Substitutions in a nanobody directed at Drosophila primo-2

The starting design is a 120-residue nanobody for which the calculation finds no reliable placement on its target, low molecular weight phosphotyrosine protein phosphatase 2 (primo-2) of Drosophila melanogaster.

Target sequence: MGKRSQKSSVLMVCVGNLCRSPIAEAVMRDLVARAGLQGEWHVESAGIEDWHSGHQPDERALNVLARHNIEYNGKARVLAPEDFLEFDYIFAMDLSNLAALRRMAPKGTTAKLLILGNFGLKPDERIIEDPYYDIGEASFEEIYRQCSIACRNFLKQARLKQIM

Starting nanobody sequence: EVQLVESGGGLVQPGGSLTLSCAASGSTFSRYALAWYRQAPGKKRELVAGITSGGRTVYMDSVKGRFTISRDNAKNSVYLQMNSLRAEDTAVYYCAAHTWSEPYGRLDYWGQGTLVTVSS

All structures are predicted, and all changes in binding are computed from them rather than measured. Residues are numbered sequentially along each chain, without an antibody numbering scheme. Each variant carries substitutions in the nanobody and is compared with the parent sequence, meaning the best design up to that point.

The first variant carries Tyr104→Ser in CDR3, trading a large aromatic side chain for a small polar one. With the parent sequence unplaced, the tyrosine has no assignable partner. The predicted effect is neutral. The variant also lacks a defined position on the target and is set aside.

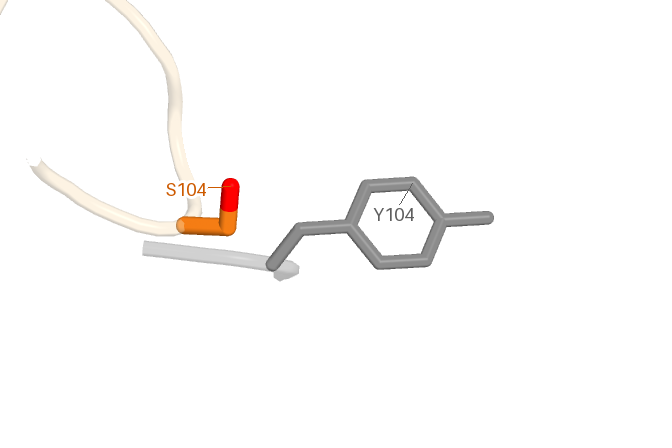
Tyr104→Ser is shown with the old side chain in gray and the new one in orange; target residues, blue in the close-ups, are too distant to appear here. Here and below, any dashes link polar atoms that lie close in one sampled model; the text goes by what most predictions agree on, which may be fewer bonds.

His98→Leu replaces another CDR3 residue of unknown contacts with an aliphatic side chain. The calculation rates it as poorly as the parent sequence. No dependable binding mode emerges, and the histidine stays.

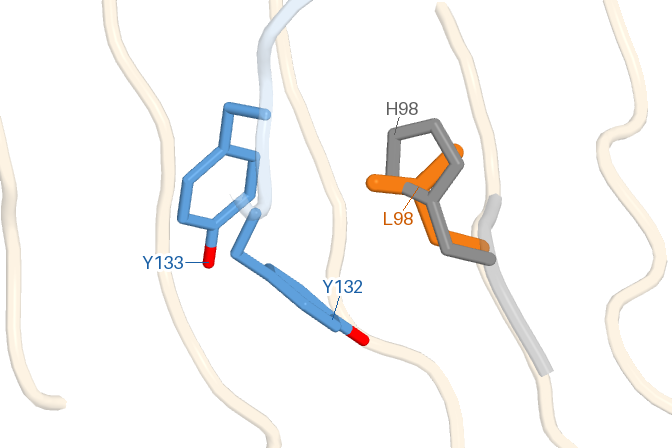
His98→Leu is shown with target Tyr132 and Tyr133.

Arg31→Ile + Val58→Arg + Gly105→Ser alters one residue in each CDR, none with an established partner. Together they remove a charge from CDR1, add one to CDR2 and replace a flexible glycine in CDR3. The combination is neither favored nor disfavored. Its placement remains uncertain, and it is not retained.

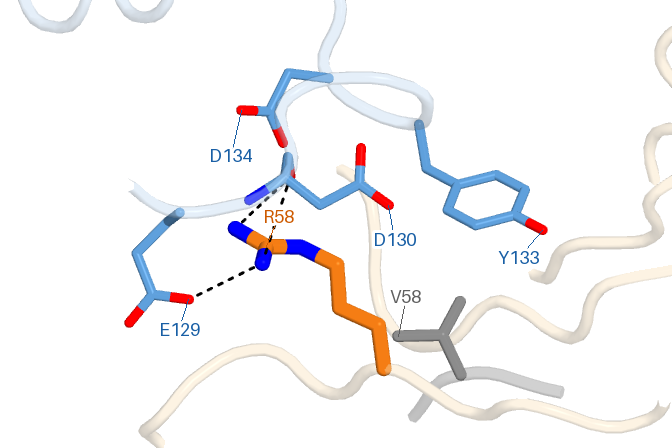
Val58→Arg is shown with target Glu129, Asp130, Tyr133 and Asp134.

Val58→Arg + Tyr104→Ser pairs the CDR2 arginine with the smaller CDR3 residue, again in the unplaced starting design. The prediction is no better than before. There is still no interface firm enough to interpret, and the parent sequence stands.

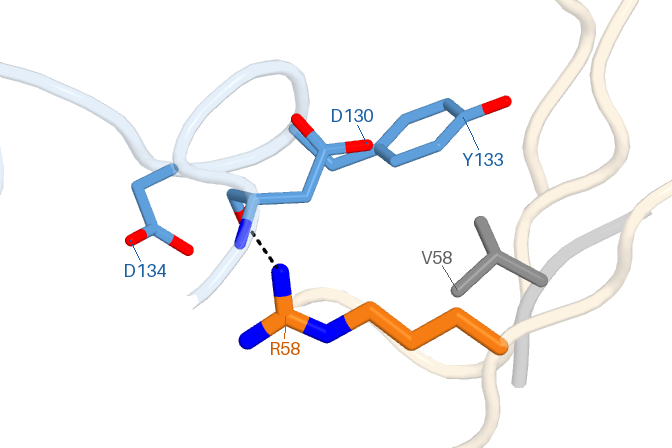
Val58→Arg from the double variant appears beside target Asp130, Tyr133 and Asp134.

Val58→Arg is next made alone, replacing a short branched side chain that has no assigned contact. This variant is favored by the calculation and becomes the parent sequence. The nanobody now adopts a defined position, in which its Arg58 lies against target Asp130 and hydrogen-bonds to that residue's backbone. A long hydrogen-bond donor plausibly supplies an anchor that valine cannot. The benefit appears to depend on context, since the same arginine brought no gain in either earlier combination.

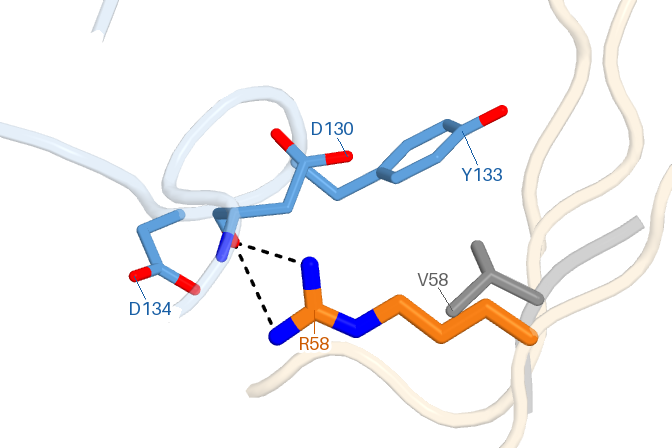
The single substitution Val58→Arg is shown with target Asp130, Tyr133 and Asp134.

Arg31→Ser + Ala33→Phe changes CDR1, where Arg31 grazes target Trp51 and Ala33 rests against target Tyr132. The predicted effect is negative, and the pair is dropped. The nanobody can no longer be placed reliably. A phenyl ring may be too large for a site where a methyl group already reaches the target, although the loss of Arg31 could also contribute.

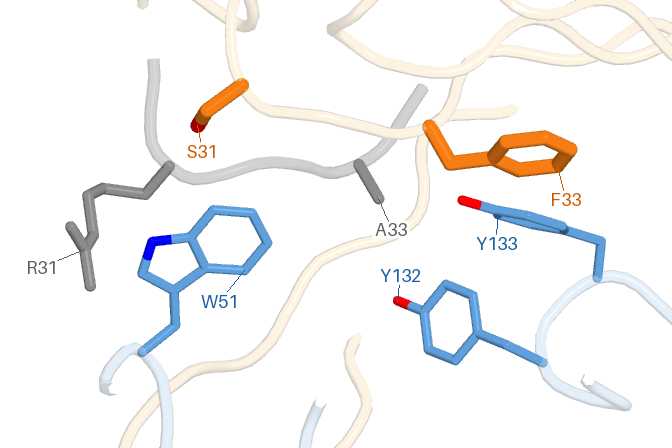
Ala33→Phe and Arg31→Ser are shown with target Trp51, Tyr132 and Tyr133.

Arg31→Ser + Tyr32→Asn + Ala33→Tyr alters the same contacts with target Trp51 and Tyr132, along with nanobody Tyr32, which has no persistent partner. The calculation disfavors this variant, leaving the parent sequence in place. The binding mode is again lost. Crowding at position 33 would fit both results, but neither variant isolates it.

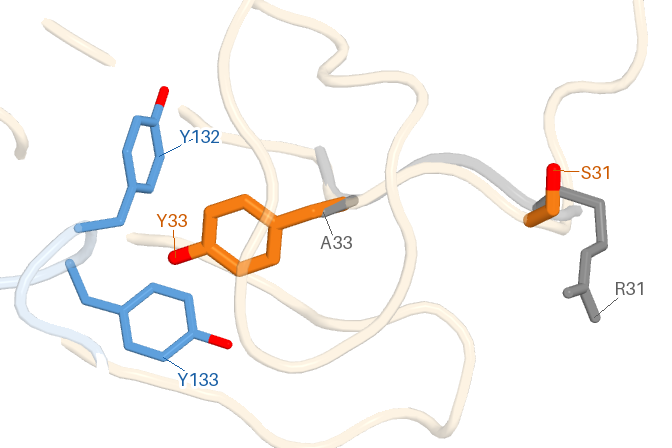
Ala33→Tyr and Arg31→Ser are shown with target Tyr132 and Tyr133, with the parent nanobody superimposed on the variant's pose.

Arg31→Ile alone removes the charged side chain that brushes target Trp51. The predicted effect is slightly negative, so the variant is not kept. Its position on the target is uncertain, which suggests that even a marginal contact may help to steady this parent sequence.

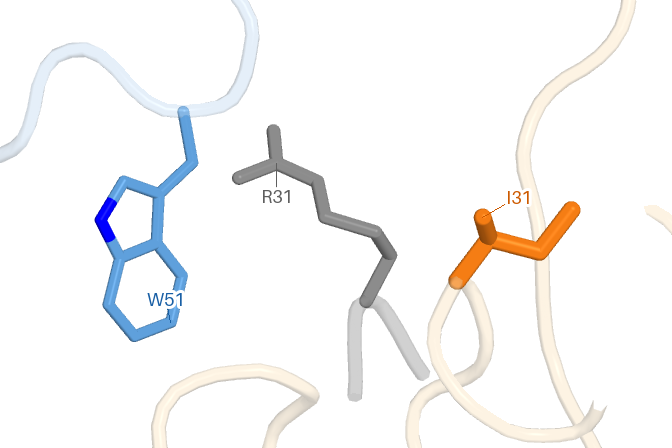
Arg31→Ile is shown beside target Trp51.

Arg31→Ile + Ser53→His combines that substitution with one in CDR2. Both original residues make only glancing contact with target Trp51. The calculation favors the pair, and both are carried forward. Ile31 has no lasting contact, whereas His53 packs against the target tryptophan. Because Ile31 alone is slightly disfavored, the gain points to His53, whose ring probably covers more of the indole surface than serine can.

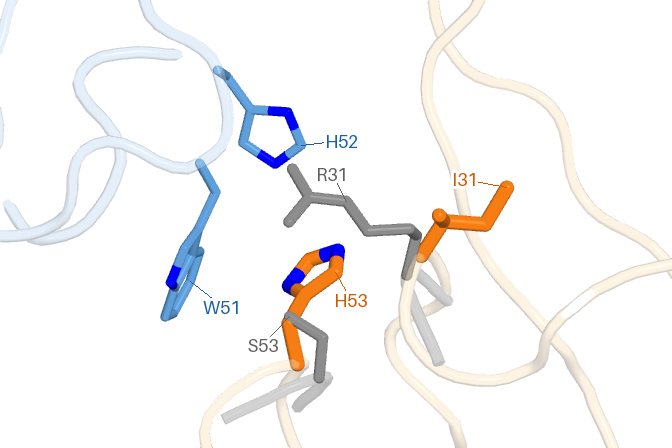
Ser53→His and Arg31→Ile are shown with target Trp51 and His52.

Thr52→Gln + Arg56→Ala + Arg58→Tyr replaces three CDR2 residues. In the parent sequence, Thr52 lies against target Trp51, Arg56 forms a salt bridge with target Glu49, and Arg58 hydrogen-bonds to the backbone of target Asp130. The variant is disfavored by the calculation and discarded. It has no well-defined placement. Removing both arginines from an acidic part of the target is a likely cause, though their effects cannot be separated from each other or from that of the glutamine.

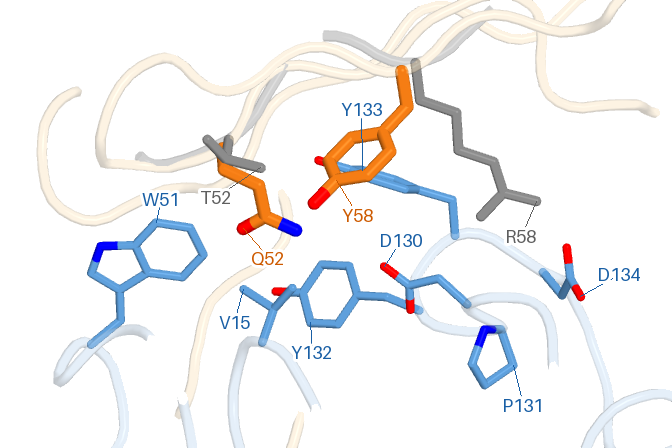
Arg58→Tyr and Thr52→Gln are shown with target residues including Trp51, Asp130, Tyr132 and Tyr133.

His53→Tyr + Ala97→Thr + Tyr104→Ser + Leu107→Thr spans CDR2 and CDR3. Beforehand, His53 packs against target Trp51, Tyr104 just reaches target Glu59, and Ala97 and Leu107 have no regular partner. The predicted effect is large and positive, and all four substitutions enter the parent sequence. Tyr53 keeps the packing against target Trp51, Ser104 grazes target Gln56, and neither threonine engages the target consistently.

Elsewhere in this variant, nanobody Ser30 now meets target Trp51, and nanobody Tyr32 both packs against and hydrogen-bonds to target Glu49. Nanobody Arg106 loses its packing against target Tyr132. The larger ring at position 53, a reshaped CDR3 or both may seat CDR1 more closely, but no single substitution can be credited.

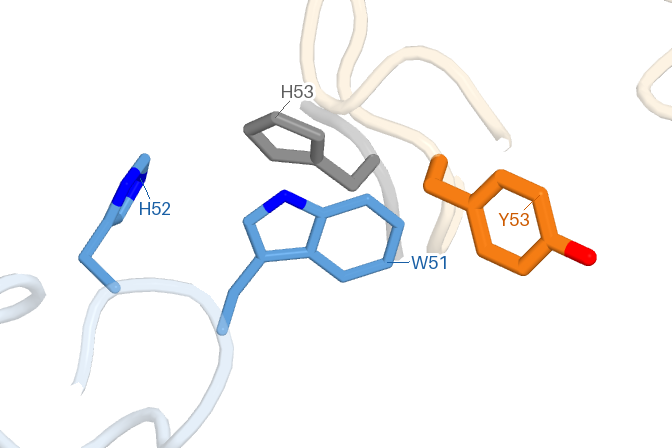
His53→Tyr is shown with target Trp51 and His52.

Ala33→Ser + Thr97→Ala adds a hydroxyl to the residue lying against target Tyr132 and Tyr133, and reverts a threonine that has no stable target contact. The predicted effect is probably negative, and the parent sequence is retained. Ser33 keeps both packing contacts and adds a hydrogen bond to target Tyr132, while Ala97 remains without a partner. However, nanobody Ser30 and Tyr32 lose their packing against target Trp51 and Glu49, respectively. The new hydrogen bond may not make up for a looser fit of CDR1.

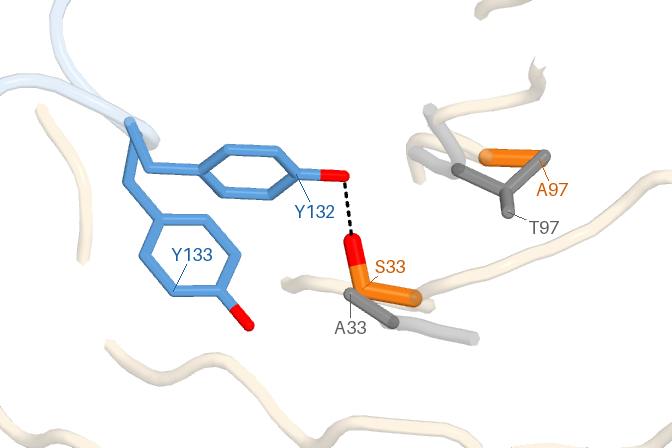
Ala33→Ser and Thr97→Ala are shown with target Tyr132 and Tyr133.

Asp61→Lys + Thr97→Ala + Thr107→Glu reverses a framework charge and changes two CDR3 residues, with none of the three in sustained contact with the target. The calculation slightly disfavors the variant, which is not adopted. The new side chains also lack partners, so direct contacts do not explain the result. Nanobody Trp100 gains a hydrogen bond to target His55 and nanobody Arg106 regains packing against target Tyr132, but the CDR1 packing by Ser30 and Tyr32 is lost as before. Both variants with that loss contain Thr97→Ala, hinting that Thr97 supports CDR1 indirectly.

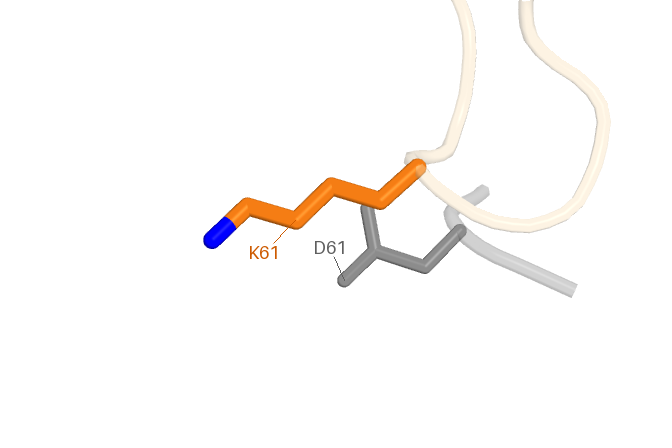
Asp61→Lys is shown with no target residue near enough to be drawn.

Arg58→Lys + Ser104→His replaces an arginine that bonds to the backbone of target Asp130 and lies against target Tyr133, together with a serine that skims target Gln56. The prediction is essentially unchanged, and the parent sequence stays. Lys58 reproduces the arginine's contacts, His104 lightly touches target Gln56 and Glu59, and nanobody Arg106 recovers its packing against target Tyr132. Either long basic side chain appears to serve at position 58, while position 104 seems peripheral.

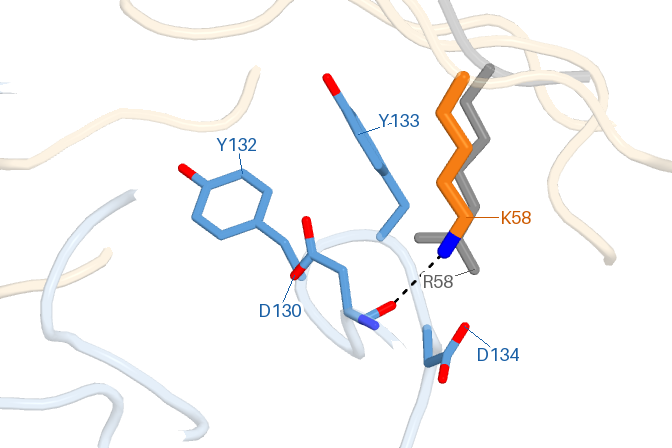
Arg58→Lys is shown with target Asp130, Tyr132, Tyr133 and Asp134.

The best design overall carries Arg31→Ile + Ser53→Tyr + Val58→Arg + Ala97→Thr + Tyr104→Ser + Leu107→Thr. It is strongly favored by the calculation over the starting design, and its interface is predicted with moderate confidence.

Final nanobody sequence: EVQLVESGGGLVQPGGSLTLSCAASGSTFSIYALAWYRQAPGKKRELVAGITYGGRTRYMDSVKGRFTISRDNAKNSVYLQMNSLRAEDTAVYYCATHTWSEPSGRTDYWGQGTLVTVSS

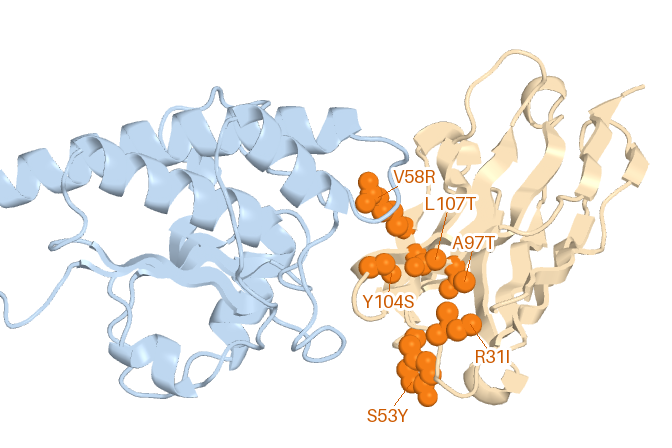
The whole final complex is shown with the target in pale blue, the nanobody in pale orange and the side chains that differ from the start as orange spheres.

The predictions favor a binder that covers the aromatic residues in the target's loops and offers basic side chains to the acidic regions nearby. In CDR2, this means an aromatic ring at position 53 against target Trp51, Arg56 paired with target Glu49, and arginine or lysine at position 58 reaching the backbone of target Asp130. In CDR1, it means Ser30 against target Trp51, Tyr32 hydrogen-bonded to target Glu49, and a small residue, preferably alanine, at position 33 against target Tyr132 and Tyr133.

The rest of the modelled interface is largely untested by substitution. Nanobody Ala35, Leu47 and His98 surround target Tyr133, while framework Tyr37, Arg45 and Trp110 meet target Ile135. In CDR3, Trp100 lies against target Leu18, His52, His55 and Asp58, and the Pro103 backbone bonds to target Gln56. Nanobody Arg106 forms a salt bridge with target Asp58 despite the nearby positive charge of target Arg60.

On the evidence of combined substitutions, the predictions argue against bulky rings at position 33, against removing both CDR2 arginines and, more tentatively, against returning Thr97 to alanine. They favor keeping CDR1 packed against target Trp51 and Glu49 over gaining an extra hydrogen bond at its expense.